Engineer: The target is a serine/threonine protein kinase from Cyanobacteriota: MKIPTRFPTLVGISLLTTALLACSASPPSTPPTPPETPASQTDPATPSGWADLLGPVSAPPEWQVEPCVNAVLLCVEADGELIGTVERFSHPISEVPMQGGLPLPEGSELDFLQAWVSDHYRVIEEDRQIADPALKFVGEAPVAISVGTLPGLRYDYTINHPNGALFDRGIGYVTTDGTMLYVFATGVISGDPSGSFSDEGLFETFLPHLNTIIQGLRL

The starting design is a 66-residue minibinder: KREISPENFLYRLRILYAEFKEENPDGSDEGFEEFKEKAEEFFSEYSDSLREYFDLFIFHFDKLRK

A model of the two together, with the target as the first chain:
């Protein structure tokens, strides 16, 4: 490489890195796949939203849990009022920055998910500190929990003001089938009903039910 | 353009929305138009692949603001 090692990076390294970034890591076609395999843009038969994913509902009396009109959101209502949502995301493993475009080896799923949560915590902390450097991030060690039939992790973090007052809290569940990463996320923003849940008490009341819902997903 | 996960992108949209609600507790139409302008400016720094998430959450916030 012309800019291999010790010289300062006036121009060449910057140009090389941008030209060869993640896009040049596009893998060759998968080895076991015939040459006319459907394009990588053809998604597998993955459920497209909460309507396809949601299994048995768990909720307190007088609450309703159902997919929102917005396919990303699961709606949680109490007495006809929306009090919370759970967001759903999916990402091809090849697009997860930590993975470098390779499929996961069999049996490595939980180790990968642990690393993903650690990186996810780091990304959240960095994002918050850009907006307010004084905010403090605390991530709990993730806990193993099944997500539908898949091994998964639940992660839990808080973001606090310097005086210790809560700024926000997030809870998420992450899993993989070896091809796709699935993330389910929710939380509260302290004193602000515009968070995923409108109130800390309602959020805490729902958490055991959310664990049950996640374990029963059609994954 | 900058990289961001959809998860963190949507969280930052919620923070922008929270600022709007702090300044506009009644969720005024005028304040919401200003929020949408800020949100579009924020979104412009990131990949167009986030457009669907952006549009869905703007619609969600429009329903939520009252």
């Amino acid at each position: 490489m012309k800019i291999p090692t010790r010289f300062p990076t006036l121009v060449g390294i910057s140009l090389l890195t941008t030209a060869l970034l993640a896009c040049s890591a596009s893998p060759p076609s998968t080895p076991p796949t015939p040459p006319e395999t459907p394009a990588s843009q053809t998604d597998p038969a993955t459920p497209s939203g909460w309507a396809d994913l949601l299994g048995p509902v768990s909720a307190p009396p007088e609450w309703q849990v159902e997919p929102c009109v917005n396919a990303v959101l699961l709606c949680v209502e109490a007495d006809g009022e929306l009090i919370g949502t759970v967001e759903r995301f999916s990402h091809p493993i090849s697009e997860v920055p930590m993975q470098g475009g390779l499929p996961l080896p069999e049996g490595s799923e939980l180790d990968f998910l642990q690393a993903w949560v650690s990186d996810h915590y780091r990304v959240i902390e960095e994002d918050r500190q850009i907006a307010d450097p004084a905010l403090k991030f605390v991530g709990e060690a993730p806990v193993a929990i099944s997500v539908g039939t898949l091994p998964g992790l639940r992660y839990d973090y808080t973001i606090n003001h310097p005086n210790g007052a809560l700024f926000d809290r997030g809870i998420g569940y992450v899993t993989t089938d070896g091809t796709m990463l699935y993330v389910f996320a929710t939380g509260v923003i302290s004193g602000d009903p515009s968070g995923s849940f409108s109130d800390e008490g309602l959020f805490e009341t729902f958490l055991p039910h959310l664990n049950t819902i996640i374990q029963g997903l059609r994954l | 353009k900058r990289e961001i996960s959809p998860e963190n992108f949507l969280y930052r949209l919620r923070i922008l929305y929270a600022e709007f609600k702090e300044e506009n507790p009644d969720g005024s139409d005028e304040g919401f138009e200003e929020f949408k302008e800020k949100a579009e400016e924020f979104f412009s720094e990131y990949s167009d692949s986030l457009r669907e998430y952006f549009d869905l959450f703007i619609f969600h916030f429009d329903k939520l603001r009252k």

How does it sit?

Analyst: Every structure and binding effect here is computed rather than measured. On binder helix 1, P6 and E7 lie against target F89, Y11 hydrogen-bonds to target R128 and D168, and R12 pairs with target D127. Binder R14 forms a salt bridge with target E87 and hydrogen bonds to T85 and the S194 and G195 backbone. On helix 3, Y53 covers target V72 and F89, while L56, H60 and L64 meet target N70, L73 and S194. Each round builds on the template, the best design so far.

Engineer: Would R14I/Y53M be a gain or a loss for binding?

Analyst: A large predicted loss, so the template stays. Isoleucine cannot reproduce R14's polar network around target E87, and methionine removes the ring covering target V72 and F89. The variant cannot be placed reliably, and either replacement could be responsible.

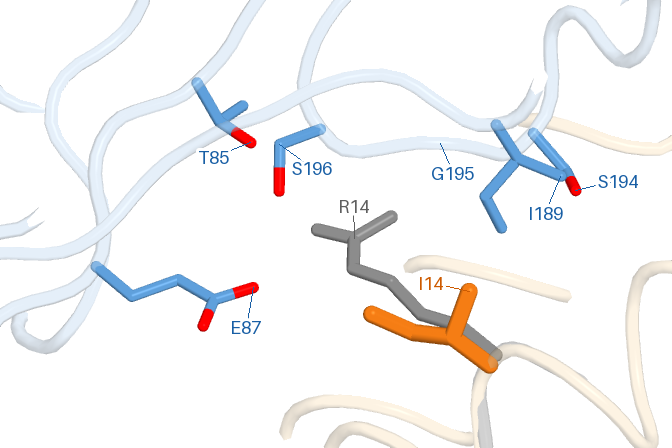
R14I overlaid on the earlier pose near target T85, E87 and S194, with the old side chain gray, the new orange and target residues blue. Throughout, dashed lines are the polar contacts of just the one model drawn; the text goes by what most predictions agree on, which may be fewer bonds.

Engineer: Is F59E neutral as far as binding goes?

Analyst: No, it's predicted to help, and it enters the template. Neither side chain at this helix 3 position holds a steady target contact here. The pose shifts, bringing binder N8 against target D127 and into a hydrogen bond with R128, so the benefit may be indirect.

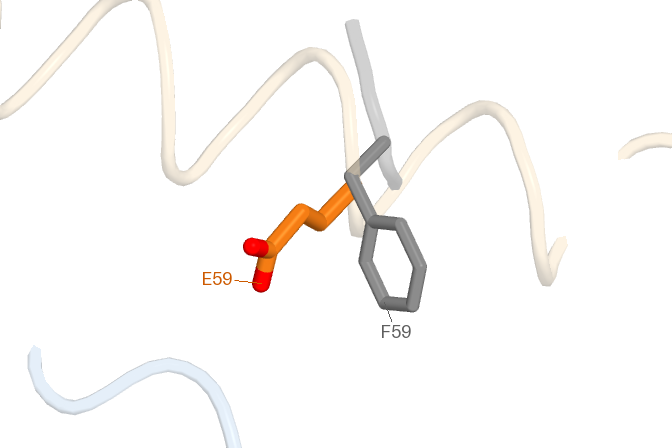
F59E, with no target residue close enough to draw.

Engineer: Does L64V outperform the template?

Analyst: No, predicted binding is on par, so L64 stays. On helix 3, valine rests against target L82, which leucine only grazes. Binder L10 and F57 also trade partners around target E87 and F89, apparently for no net benefit.

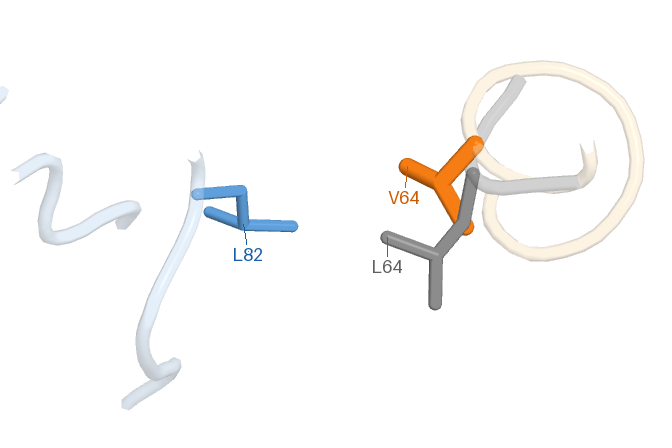
L64V beside target L82, with the old binder overlaid on the new pose.

Engineer: Would E7K be a gain or a loss?

Analyst: A large computed loss, so E7 stays. This helix 1 glutamate lies against target F89 and H120, and with lysine no dependable pose emerges. The site probably tolerates a longer, positive side chain poorly.

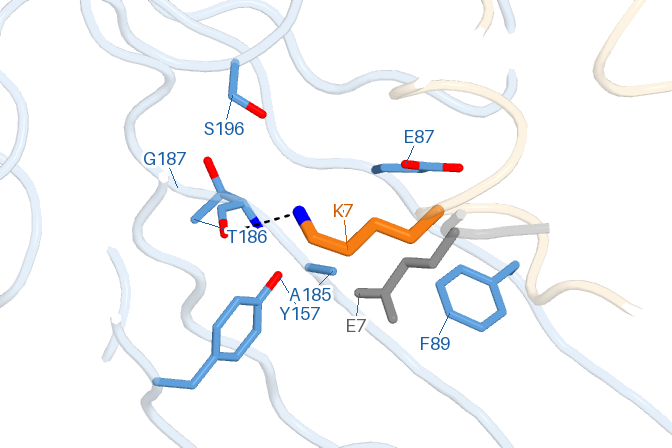
E7K with target E87, F89, Y157 and A185.

Engineer: Is E7H/L10R a neutral change?

Analyst: No, it's predicted to be very harmful and is dropped. Both original helix 1 residues touch target F89, and the variant's placement is uncertain. Losing the acid or introducing a bulky cation could each hurt, but this round cannot separate them.

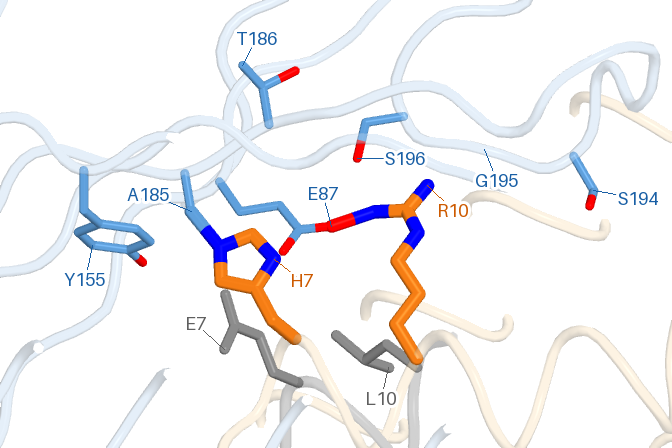
E7H/L10R with target E87, Y155, A185 and S194.

Engineer: Is it fair to say P6L/R12K beats the template?

Analyst: No, it's expected to underperform, and neither replacement is kept. On helix 1, leucine retains proline's contact with target F89 and adds P27. Lysine preserves the salt bridge to target D127 and touches target L10. The pose shifts, but these contacts don't explain the decline.

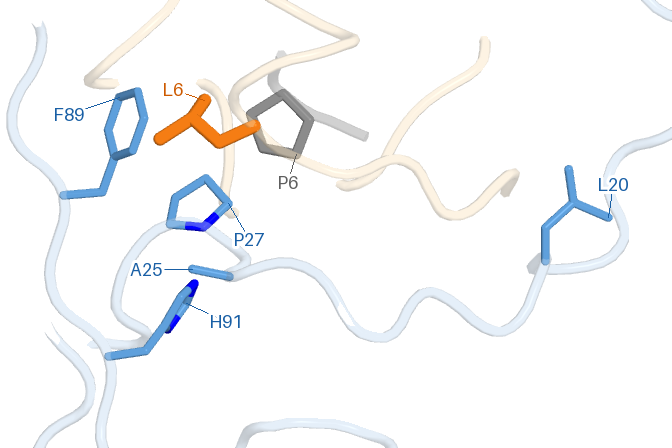
P6L with target P27, F89 and H91.

Engineer: And R12M, gain or loss?

Analyst: A predicted loss, so the template is unchanged. Uncharged methionine gives up the salt bridge to target D127 and finds no steady partner. Binder N8 also leaves target D127, and binder E7 leaves target H120, suggesting that a polar link here helps seat helix 1.

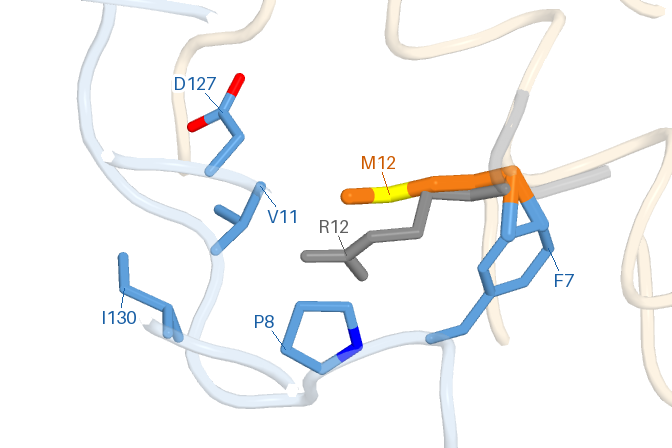
R12M with target F7, V11 and D127.

Engineer: Is A18I/Y53A neutral for binding?

Analyst: No, it's modelled as much worse and is discarded. On helix 1, isoleucine reaches target I189 and D192, where alanine only brushes D192 and S194. On helix 3, removing the tyrosine ring loses target F89 and nearly all contact with V72. Binder R14 and L56 also lose hydrogen bonds. The missing ring is a plausible cause, though the larger residue at 18 could also displace the binder.

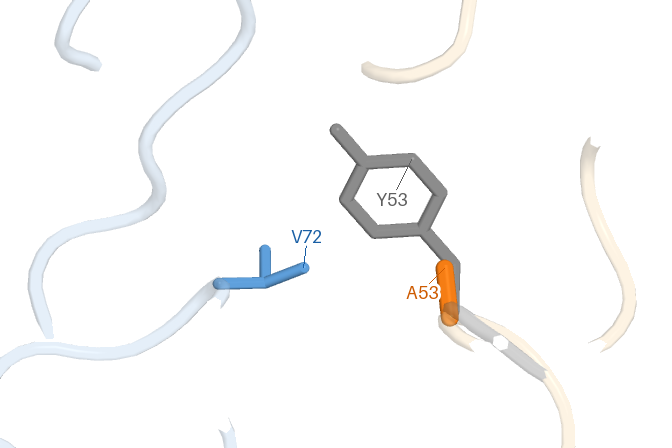
Y53A beside target V72, with the old binder overlaid on the new pose.

Engineer: Does P6Y/A18N outperform the template?

Analyst: No, it falls far short in the prediction and is set aside. Tyrosine replaces the compact proline against target F89, and asparagine puts a polar group less suited to helices near target D192. Without a reliable pose, neither can be singled out.

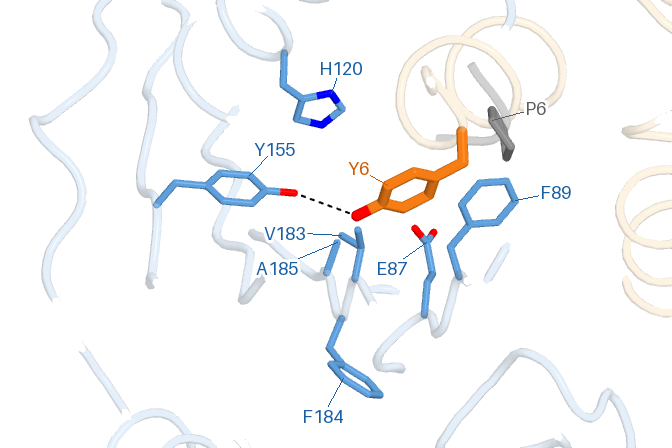
P6Y with target F89, H120 and Y155.

Engineer: Would S47P be a gain or a loss?

Analyst: Neither, as computed, so S47 stays. The pose shifts, but neither serine nor proline in this binder loop consistently touches the target.

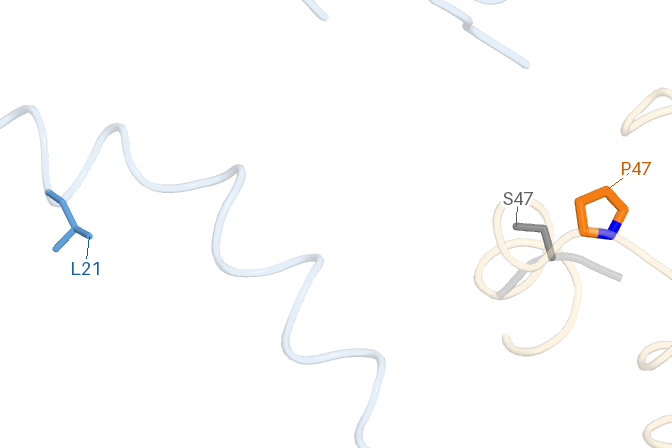
S47P near target L21.

Engineer: Is F57V neutral?

Analyst: No, predicted binding drops sharply, so F57 stays. Its ring extends from helix 3 across target V72, L73 and E87, whereas valine holds none of them. Hydrophobicity alone seems insufficient without the ring's reach and breadth.

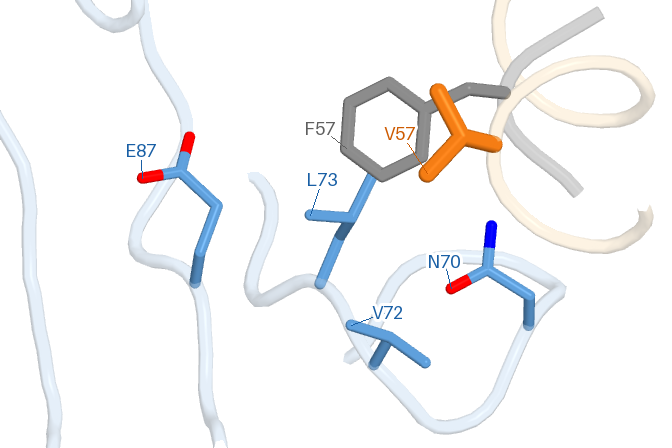
F57V with target N70, V72, L73 and E87.

Engineer: Does R12H/L56S do better than the template?

Analyst: Yes, it's predicted to, and both replacements are carried forward. Histidine trades the salt bridge with target D127 for a hydrogen bond and packs against target D127 and T17. On helix 3, serine keeps leucine's packing and backbone hydrogen bond with target N70 and adds V72. In the shifted pose, binder Y17 gains target P193 and binder A18 gains target F7, while binder Y11 loses target D168. Neither replacement can take sole credit.

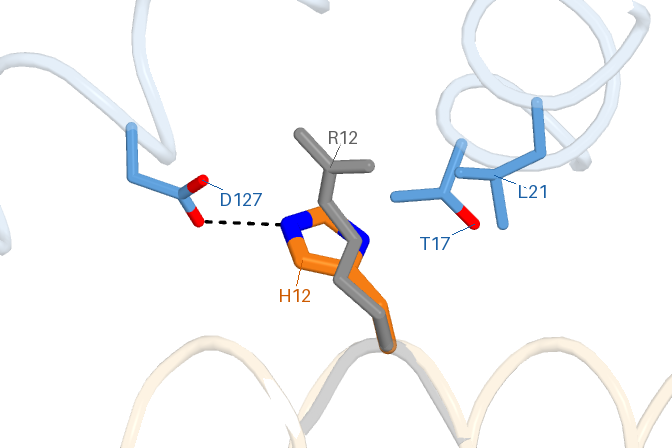
R12H with target T17, L21 and D127, the old binder overlaid on the new pose.

Engineer: Would L10A be a gain or a loss?

Analyst: A computed gain, and it joins the template. Leucine and alanine both touch target F89, so the contacts don't explain it. Perhaps the small, helix-favoring alanine lets helix 1 settle more comfortably against that ring.

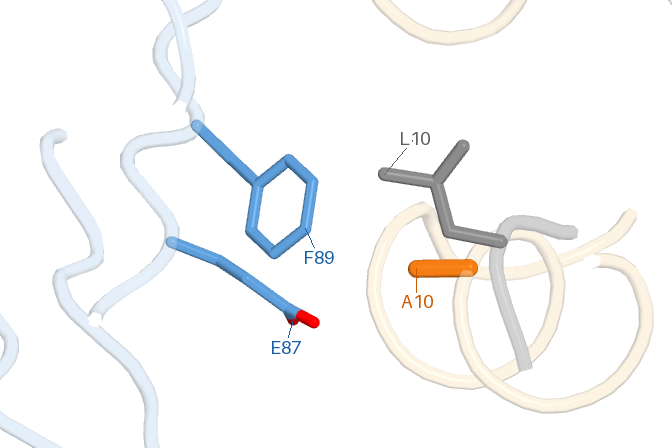
L10A beside target E87 and F89.

Engineer: Is E7L/F61Y neutral as far as binding goes?

Analyst: No, it's expected to be strongly detrimental, and the template stands. Binder E7 now hydrogen-bonds to target H120 and Y155 and packs against F89 and A185. Leucine cannot make those bonds and touches only target H120 and I124. On helix 3, tyrosine loses F61's contact with target S194, and binder R14's hydrogen bonds rearrange. Losing glutamate fits the other results at position 7, though F61Y may contribute.

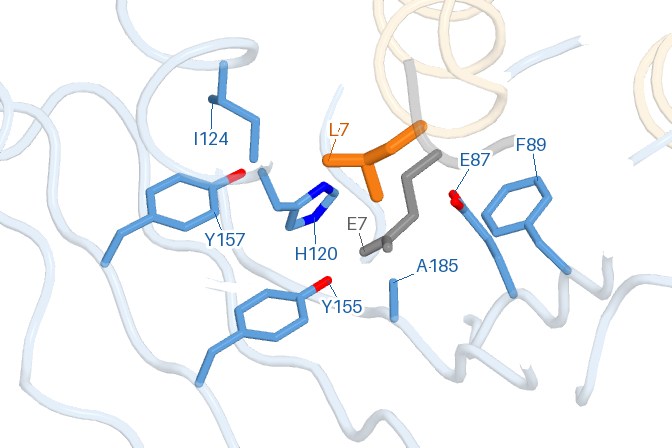
E7L with target F89, H120, I124 and Y155.

Engineer: Does F42W outperform the template?

Analyst: No, the two are modelled as about equal, so F42 stays. On helix 2, phenylalanine only skims target L10, and tryptophan finds no lasting contact. Binder E22 picks up target P8 without evident benefit.

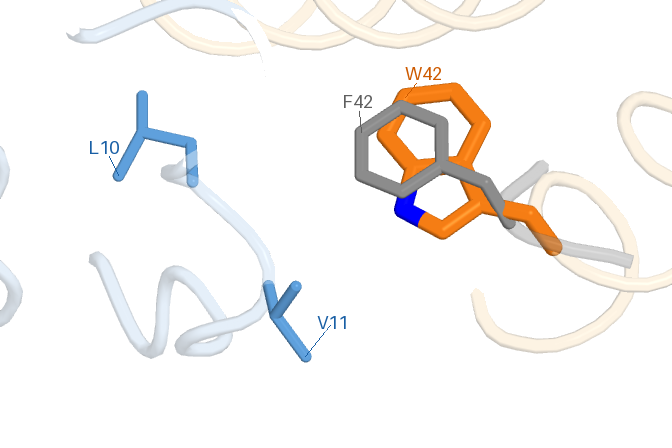
F42W near target L10 and V11.

Engineer: Is S5Y a gain or a loss?

Analyst: A predicted loss, so S5 stays. This loop serine lightly touches target H120 and V123, while tyrosine packs against V123. Binder E3 gains target P97, but binder E7 slips off target F89, so the added bulk may disturb a more useful contact.

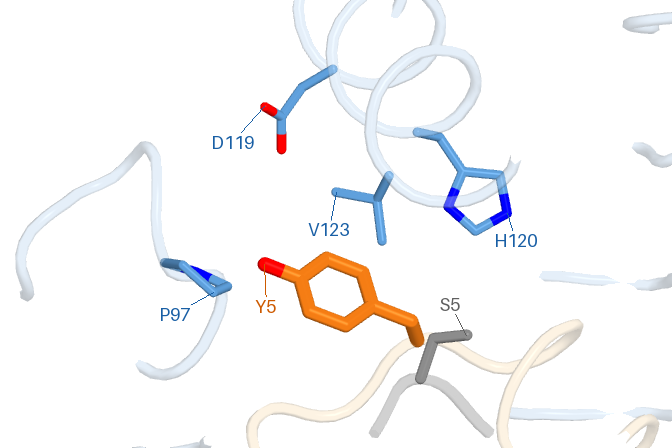
S5Y with target P97, H120 and V123.

Engineer: Which design ranks highest overall?

Analyst: The L10A/R12H/L56S/F59E variant, predicted to bind far better than the start, with a confidently modelled interface: KREISPENFAYHLRILYAEFKEENPDGSDEGFEEFKEKAEEFFSEYSDSLREYFDSFIEHFDKLRK

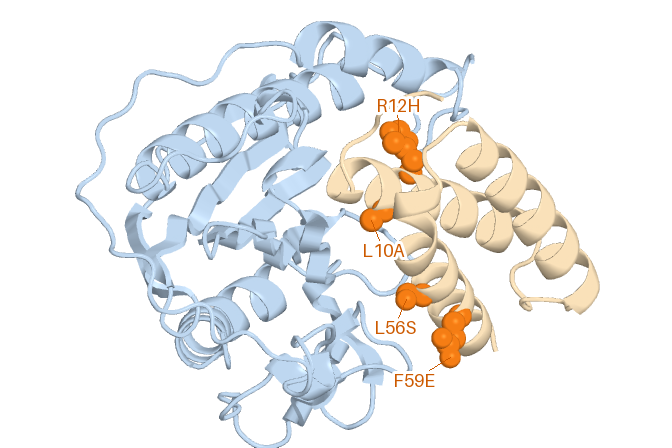
The whole final complex, target pale blue and binder pale orange, with side chains that differ from the start as orange spheres.

Engineer: What does this target want from a binder?

Analyst: On helix 1, the predictions favor glutamate at 7 for target H120 and Y155, arginine at 14 for target T85, E87 and S194, and a polar partner such as histidine at 12 for target D127. They also favor compact residues at 6 and 10 against target F89. On helix 3, they favor aromatic rings at 53 and 57 over target V72, L73 and F89, with serine at 56 and glutamate at 59 alongside. The evidence for 6, 14, 53, 56 and histidine at 12 comes from paired replacements, so it is less certain.

They disfavor replacing E7, putting a nonpolar residue at 12, shrinking the helix 3 rings at 53 and 57, or adding bulk at 5. An extra contact appears to offer little if it unseats those central interactions.